# Substitutions in a nanobody against acyl carrier protein

The target is acyl carrier protein from Pseudomonadota.

Target sequence: MSDTPIRDTVLRALGEAVPDADVGHLDPDRRLRDQLDYFDSIDFLNFVEGLHKAFNLDIPERDYPQLATLAGCIDYLQTRLAAR

Starting nanobody, numbered sequentially along the chain: QVQLQESGGGLVQPGGSLRLSCAASGSISGIHLMGWYRQAPGKQREPVAISLSSKPNKYAEPVKGRFTISRDNAQNKVYLQMNSLKPEDTAVYYCWLFDLDTLGESWGQGTQVTVSS

Modelled complex:
């Protein structure tokens, strides 16, 4: 319940980073790379920048592994936003 | 699949220096992050230094000014120069890699660094 706005924002950022992606059918526990066609390093970096802007949150590179799945993104952002 | 091999650990006196090396091999897709973590007895693994390709490198506060990370992208190697070592630096040091194409994380087996009289 409390993660629905976070999830929606994450999916929007992902769709903006990978415009041809079908973000409506993601398995939250699989890696984004394994579920999206044409998802490369540049797309991932654009996605992280989208999250940075949407949440006004600096995401250090050491945290990138937590963003490899949709569930990881949601959990990471919930934790970071709760800590502010 | 990426394999990481560390070297350069050992026993050193306080104030001494060590240089750790890590070689990455296997299927490395291009853009990737590399760095060093450490785990002291009874503590959680913590970041030490992370090499950032287009930004200044990041260091944990206790090691700033004493440790320097460097990278050889042609050989997929990363180094950690550790100067002015203190007993508090005693830990197993792990090489770390995150592949931005596959979103895969890899760890080395670790190399022991012991700073003791």
């Amino acid at each position: 319940m409390s993660d629905t706005p976070i999830r929606d924002t994450v999916l929007r950022a992902l769709g903006e980073a990978v415009p041809d992606a079908d973000v409506g059918h993601l398995d939250p526990d699989r890696r984004l790379r394994d579920q999206l066609d044409y998802f490369d390093s540049i797309d991932f970096l654009n996605f992280v920048e989208g999250l940075h802007k949407a949440f006004n949150l600096d995401i250090p590179e050491r945290d990138y592994p937590q963003l490899a799945t949709l569930a990881g993104c949601i959990d990471y952002l919930q934790t970071r936003l709760a800590a502010r | 699949q990426v394999q990481l091999q560390e070297s350069g650990g050992g026993l050193v006196q306080p104030g001494g220096s060590l240089r750790l090396s890590c070689a990455a091999s296997g299927s490395i897709s291009g853009i990737h992050l590399m760095g060093w973590y450490r785990q002291a007895p009874g503590k959680q693994r913590e970041p030490v230094a992370i090499s950032l390709s287009s930004k200044p490198n990041k260091y944990a506060e206790p090691v700033k000014g004493r440790f320097t990370i460097s990278r050889d992208n042609a050989q997929n190697k990363v180094y950690l120069q550790m100067n002015s070592l203190k007993p508090e630096d005693t830990a197993v040091y792990y090489c770390w890699l995150f592949d931005l194409d596959t979103l895969g994380e890899s760890w080395g087996q670790g190399t022991q660094v012991t700073v003791s009289s």

All structures and outcomes here come from computation, not from experimental measurement.

## Design 1: S54D + D101R

Given S54D + D101R, the variant is expected to bind far more weakly than the starting nanobody, which remains the incumbent, the best design so far. The binder's Ser54, in CDR2, has no stable contact, whereas Asp101, in CDR3, hydrogen-bonds to target Arg33 and Ser41. The variant cannot be placed reliably. An arginine near target Arg33 may be repelled, although this design does not separate the two substitutions.

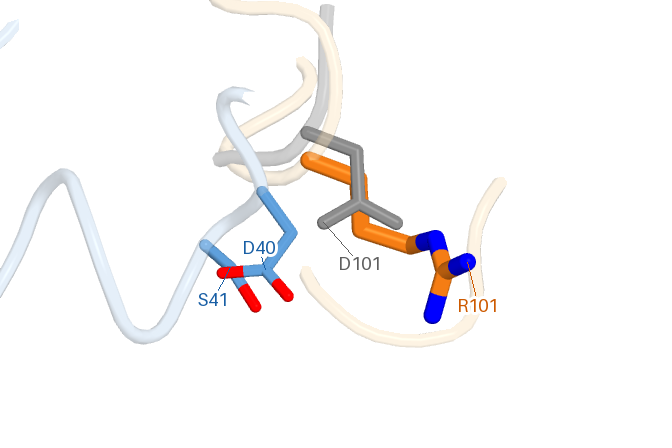
D101R beside target Asp40 and Ser41, with the old side chain in gray, the new one in orange and target residues in blue. The close-ups each come from a single predicted structure, whose polar contacts are dashed; the text follows the consensus of the predictions, so the two can differ.

## Design 2: K55R

Carrying K55R, the binder is predicted to attach less firmly. In the incumbent, Lys55 of CDR2 forms a salt bridge with target Glu61. Arginine keeps the positive charge, yet the model finds no dependable binding arrangement. Its broader guanidinium group may fit these surroundings poorly, but the contacts offer no explanation.

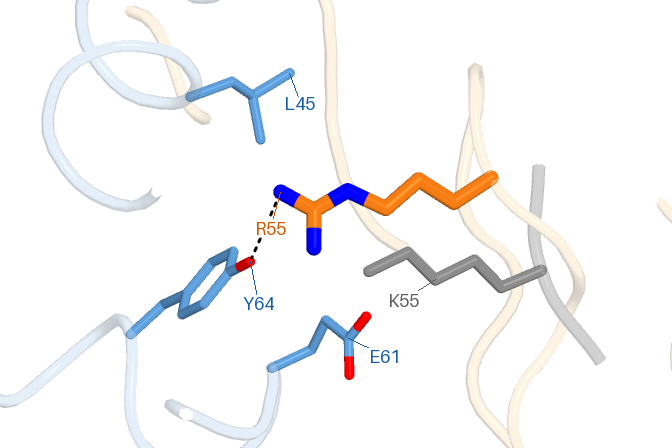
K55R with target Leu45, Glu61 and Tyr64.

## Design 3: L33P + L103M + G104S

With L33P + L103M + G104S, the nanobody is modelled to bind worse than the incumbent. In CDR3, Met103 lies against target Arg33, Phe39, Phe44 and Ala68 just as leucine does, and Ser104, like glycine, only grazes target Arg31. The visible difference is in CDR1, where Leu33 rests on target Glu61 but proline scarcely reaches Glu61 or Tyr64. That lost packing is a plausible cause, though it is not isolated.

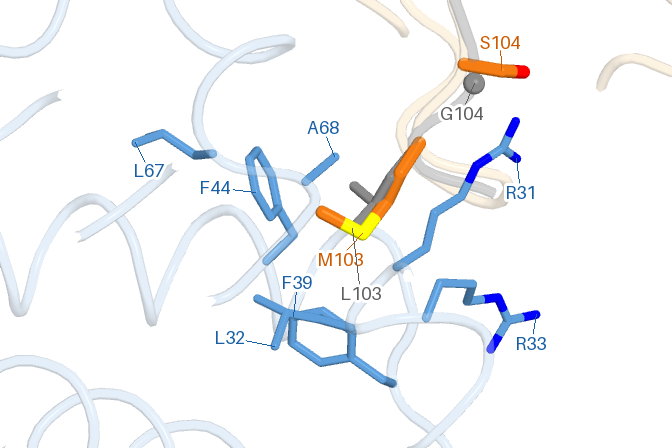
L103M and G104S among target Arg31, Arg33, Phe39, Phe44 and Ala68.

## Design 4: L33R + I50Y + D101S

For L33R + I50Y + D101S, the computed verdict is a large loss. The incumbent's Leu33 and Ile50 lie against target Glu61 and Arg62, respectively, while its Asp101 hydrogen-bonds to target Arg33 and Ser41. The design thus alters a contact in every CDR at once. No trustworthy complex emerges, so the damage cannot be traced to any one substitution.

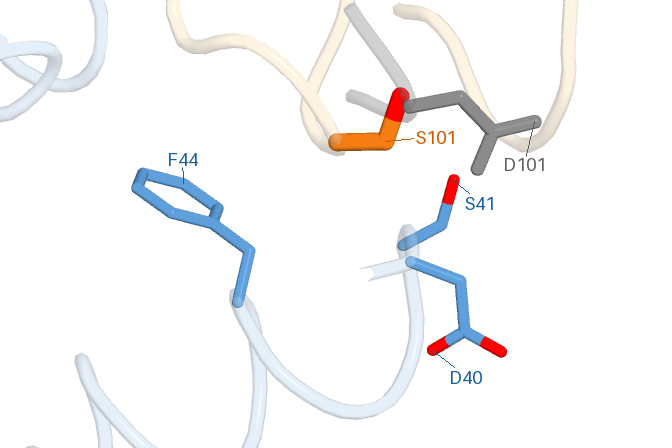
D101S, laid onto the earlier design's pose, with target Asp40, Ser41 and Phe44.

## Design 5: L52F + S54E + F98W

Once L52F + S54E + F98W is introduced, the predicted interaction weakens sharply. In the incumbent, Leu52 of CDR2 touches target Glu61, Ser54 has no lasting partner, and Phe98 of CDR3 sits against target Phe44, Tyr64 and Pro65. The variant's placement is uncertain. Tryptophan may be too large for that hydrophobic patch, but the added bulk and charge in CDR2 could also contribute.

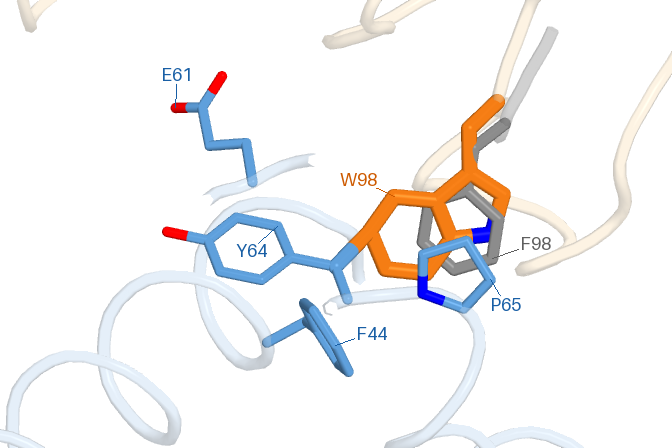
F98W with target Phe44, Glu61, Tyr64 and Pro65.

## Design 6: D101A

Modelling suggests that, upon D101A, the binder gains affinity, and this design becomes the incumbent. Alanine gives up aspartate's side-chain hydrogen bonds to target Ser41, keeps the backbone bonds to Arg33 and Ser41, and nestles against target Asp40. The backbone of binder Ile31 also gains a hydrogen bond to Ser41. The carboxylate is evidently dispensable here, perhaps because its hydrogen bonds come at the price of sitting near the negative Asp40.

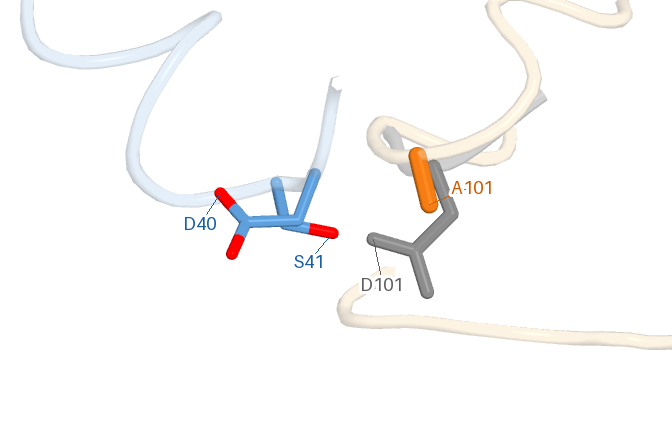
D101A beside target Asp40 and Ser41.

## Design 7: F98L

Given F98L, the variant is expected to fall far short of the incumbent. The ring of binder Phe98 meets target Phe44, Tyr64 and Pro65, whereas leucine yields no convincing complex. Hydrophobicity alone therefore seems insufficient. Aromatic rings pack well against other rings and against proline, and the smaller, branched leucine probably cannot supply the same broad surface.

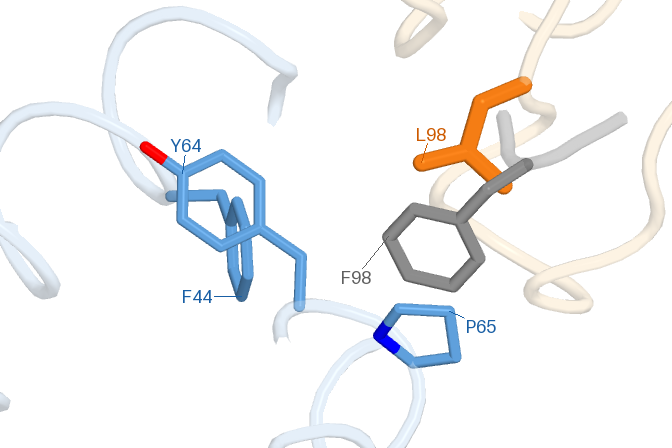
F98L with target Phe44, Tyr64 and Pro65.

## Design 8: A101R

Carrying A101R, the binder is predicted to attach much less firmly. Its Ala101 lies against target Asp40, with its backbone bonded to Arg33 and Ser41, and arginine leaves no well-defined binding mode. Although Asp40 might seem an inviting charge partner, a long cationic side chain may crowd this close approach or repel target Arg33. The result agrees with design 1, now with arginine as the only change.

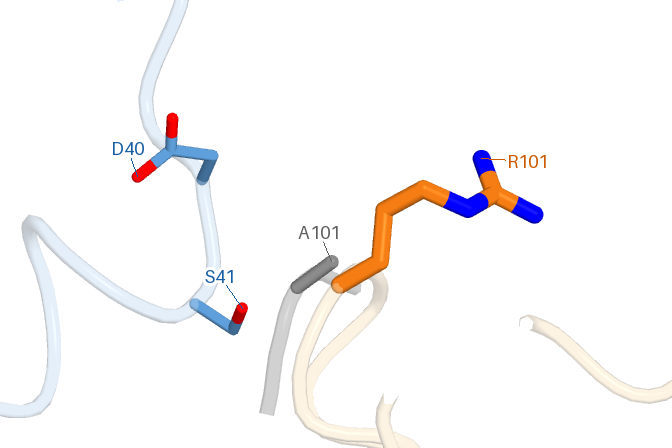
A101R beside target Asp40 and Ser41.

## Design 9: I50Y + A101D + G104Y

With I50Y + A101D + G104Y, the nanobody is modelled to bind better than the incumbent, and all three substitutions are carried forward. Where Ile50 only rests on target Arg62, Tyr50 lies against both Glu61 and Arg62 and hydrogen-bonds to the latter. Where Gly104 hardly reaches target Arg31, Tyr104 packs against it and forms a hydrogen bond. Tyrosine suits arginine because it offers both a flat ring and a polar hydroxyl.

The restored Asp101 touches target Asp40 and hydrogen-bonds to Arg33 and Ser41. Binder Leu103 gains contact with target Leu32, while Thr102 loses its backbone bond to target Arg31. Since alanine outperformed aspartate in design 6, the tyrosines are plausible sources of the gain, but neither is tested alone.

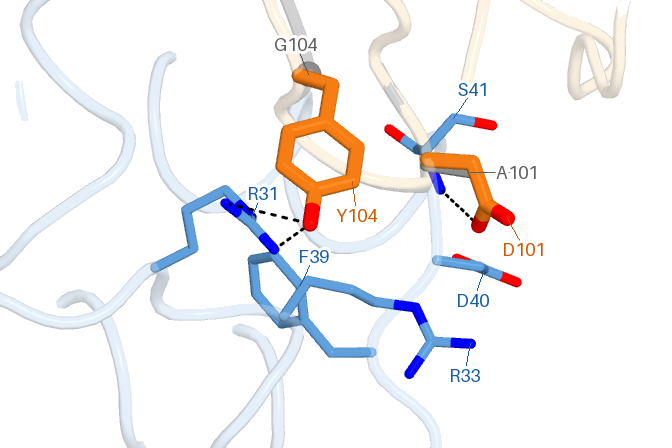
A101D and G104Y with target Arg31, Arg33, Phe39, Asp40 and Ser41.

## Design 10: K55R + T102S

For K55R + T102S, the computed verdict is a gain, making this the new incumbent. By this stage binder Lys55 has no persistent contact, whereas Arg55 forms a salt bridge with target Glu61 and a hydrogen bond with Tyr64. Ser102, like threonine, merely brushes target Arg31 and Arg33. Binder Asp101 exchanges its hydrogen bonds to target Arg33 and Ser41 for a salt bridge with Arg33.

K55R alone was unfavorable in design 2. Its value therefore appears to depend on context, perhaps on the new tyrosines or the accompanying T102S.

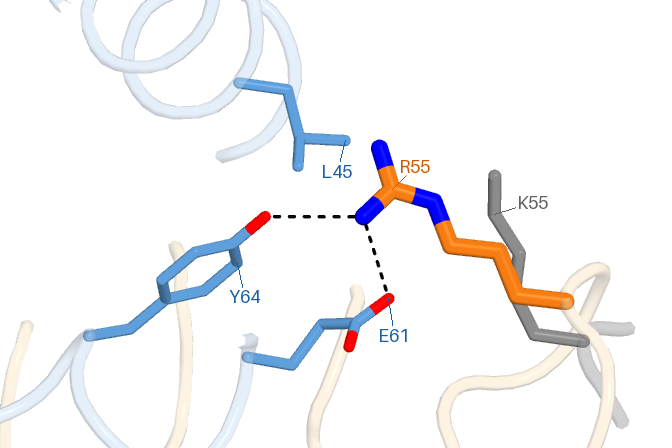
K55R with target Leu45, Glu61 and Tyr64.

## Design 11: Y50R

Once Y50R is introduced, the predicted interaction weakens greatly. Binder Tyr50 covers target Glu61 and Arg62 and hydrogen-bonds to Arg62, while the arginine variant has no reliable placement. A likely reason is that the substitution removes the ring and also sets a positive charge opposite Arg62, a cost that the neighboring Glu61 does not offset.

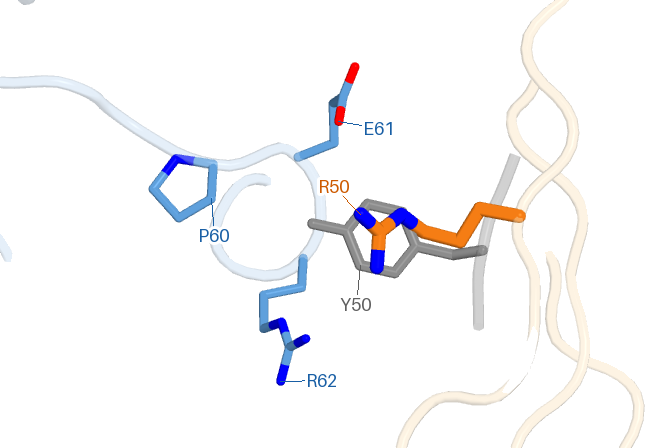
Y50R with target Pro60, Glu61 and Arg62.

## Design 12: D101S + L103F

Modelling suggests that, upon D101S + L103F, the binder loses much of its affinity. Ser101 hydrogen-bonds to target Arg33 and Ser41 but cannot keep aspartate's salt bridge. Phe103 retains leucine's packing partners and adds target Arg31 and Phe39, yet loses the backbone bond to Arg31. Elsewhere, binder Arg55 gains packing against target Glu61, and binder Phe98 parts from target Phe44. The larger ring may displace CDR3, or the lost charge pair may matter more. New contacts do not guarantee a better fit.

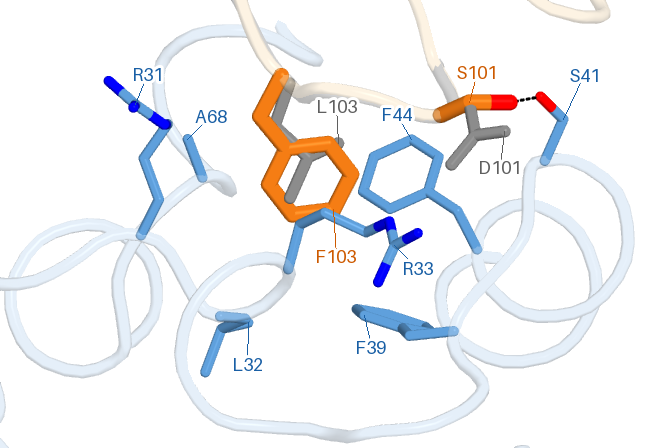
L103F and D101S among target Arg31, Leu32, Arg33, Phe39, Ser41 and Phe44.

## Design 13: Y50K + L100V

Given Y50K + L100V, the variant is expected to bind far less well than the incumbent. Binder Tyr50 engages target Glu61 and Arg62, and Leu100 of CDR3 fits against target Ser41, Phe44, Leu45 and Tyr64. The variant gives no credible complex. Lysine may be repelled by Arg62, and valine may be too short for the hydrophobic patch, but their effects cannot be separated.

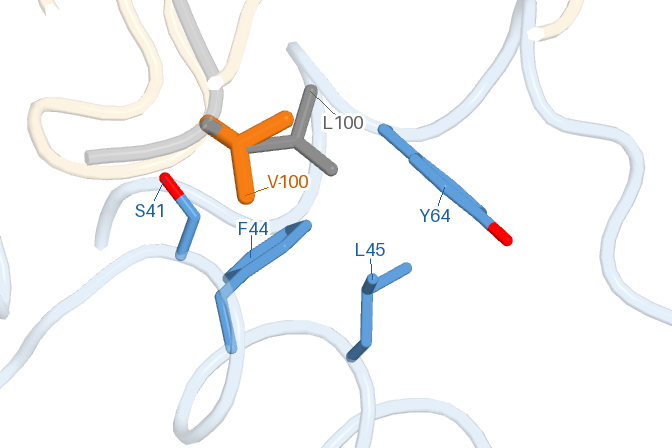
L100V, laid onto the earlier design's pose, with target Ser41, Phe44, Leu45 and Tyr64.

## Design 14: L100I

Carrying L100I, the binder is predicted to attach far less firmly. Isoleucine meets the same target residues as leucine, and binder Asp101 even gains a hydrogen bond to the backbone of target Ser41. However, binder Phe98 loses contact with target Phe44, and Tyr50 loses its hydrogen bond to target Arg62. Isoleucine, like valine, branches next to the backbone, which may shift how the whole nanobody sits.

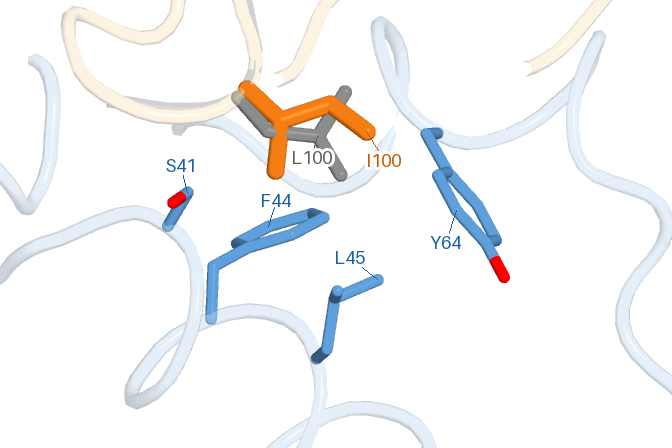
L100I with target Ser41, Phe44, Leu45 and Tyr64.

## Design 15: L33R + L103G + Y104R

With L33R + L103G + Y104R, the nanobody is modelled to bind far worse than the incumbent. Binder Leu33 rests on target Glu61, Leu103 on target Leu32, Arg33, Phe44 and Ala68, and Tyr104 on target Arg31. The variant's position is unresolved, so any explanation is tentative. Glycine removes a well-packed side chain, and Arg104 would face a like charge in Arg31.

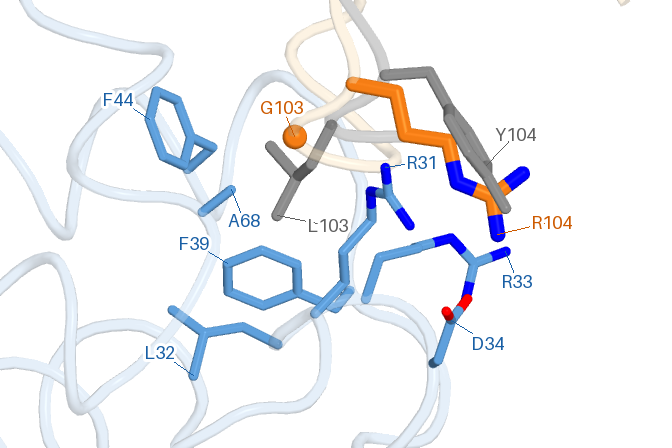
L103G and Y104R among target Arg31, Leu32, Arg33, Phe44 and Ala68.

## Design 16: I31V

For I31V, the computed verdict is roughly neutral, and the incumbent stays. In CDR1, Val31 lies against target Ser41 just as Ile31 does. Isoleucine's extra carbon apparently adds little against this small polar residue.

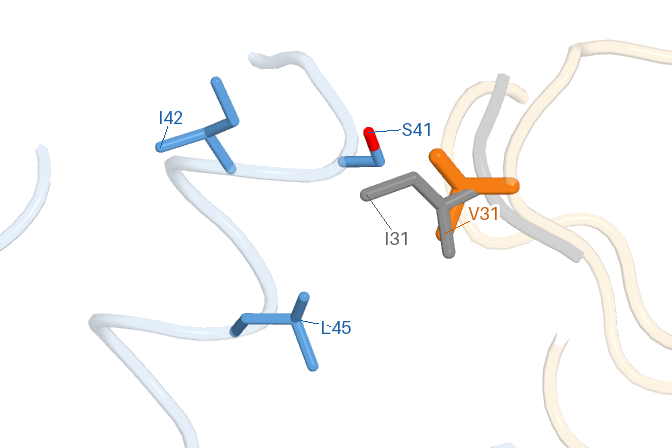
I31V with target Ser41, Ile42 and Leu45.

## What the target asks of a binder

The best overall is design 10, which is predicted to bind far better than the starting nanobody and has a confidently modelled interface. It differs from the start by I50Y + K55R + T102S + G104Y.

Final sequence: QVQLQESGGGLVQPGGSLRLSCAASGSISGIHLMGWYRQAPGKQREPVAYSLSSRPNKYAEPVKGRFTISRDNAQNKVYLQMNSLKPEDTAVYYCWLFDLDSLYESWGQGTQVTVSS

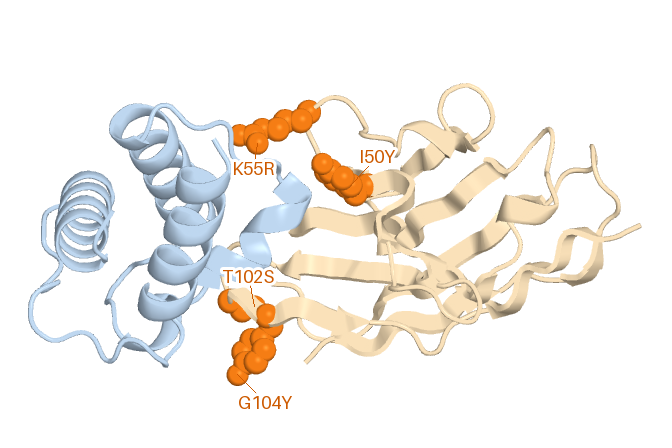
The whole final complex, with the target in pale blue, the binder in pale orange and side chains that differ from the start as orange spheres.

The predictions favor a precisely shaped hydrophobic core in CDR3, with Phe98, Leu100 and Leu103 gathered around target Phe44 and reaching Leu32, Leu45, Tyr64 and Pro65. Leucine at 98 and isoleucine at 100 are each costly alone, while the case for Leu103 rests on combined substitutions.

Around this core, they favor tyrosines at binder positions 50 and 104, facing target Arg62 and Arg31. In that setting, binder Arg55 joins Lys58 in forming salt bridges with target Glu61. Binder position 101 accepts aspartate or alanine, and position 31 accepts isoleucine or valine.

They disfavor positive side chains opposite the target's arginines, most clearly at binder positions 50 and 101, and even conservative changes of shape within the hydrophobic core.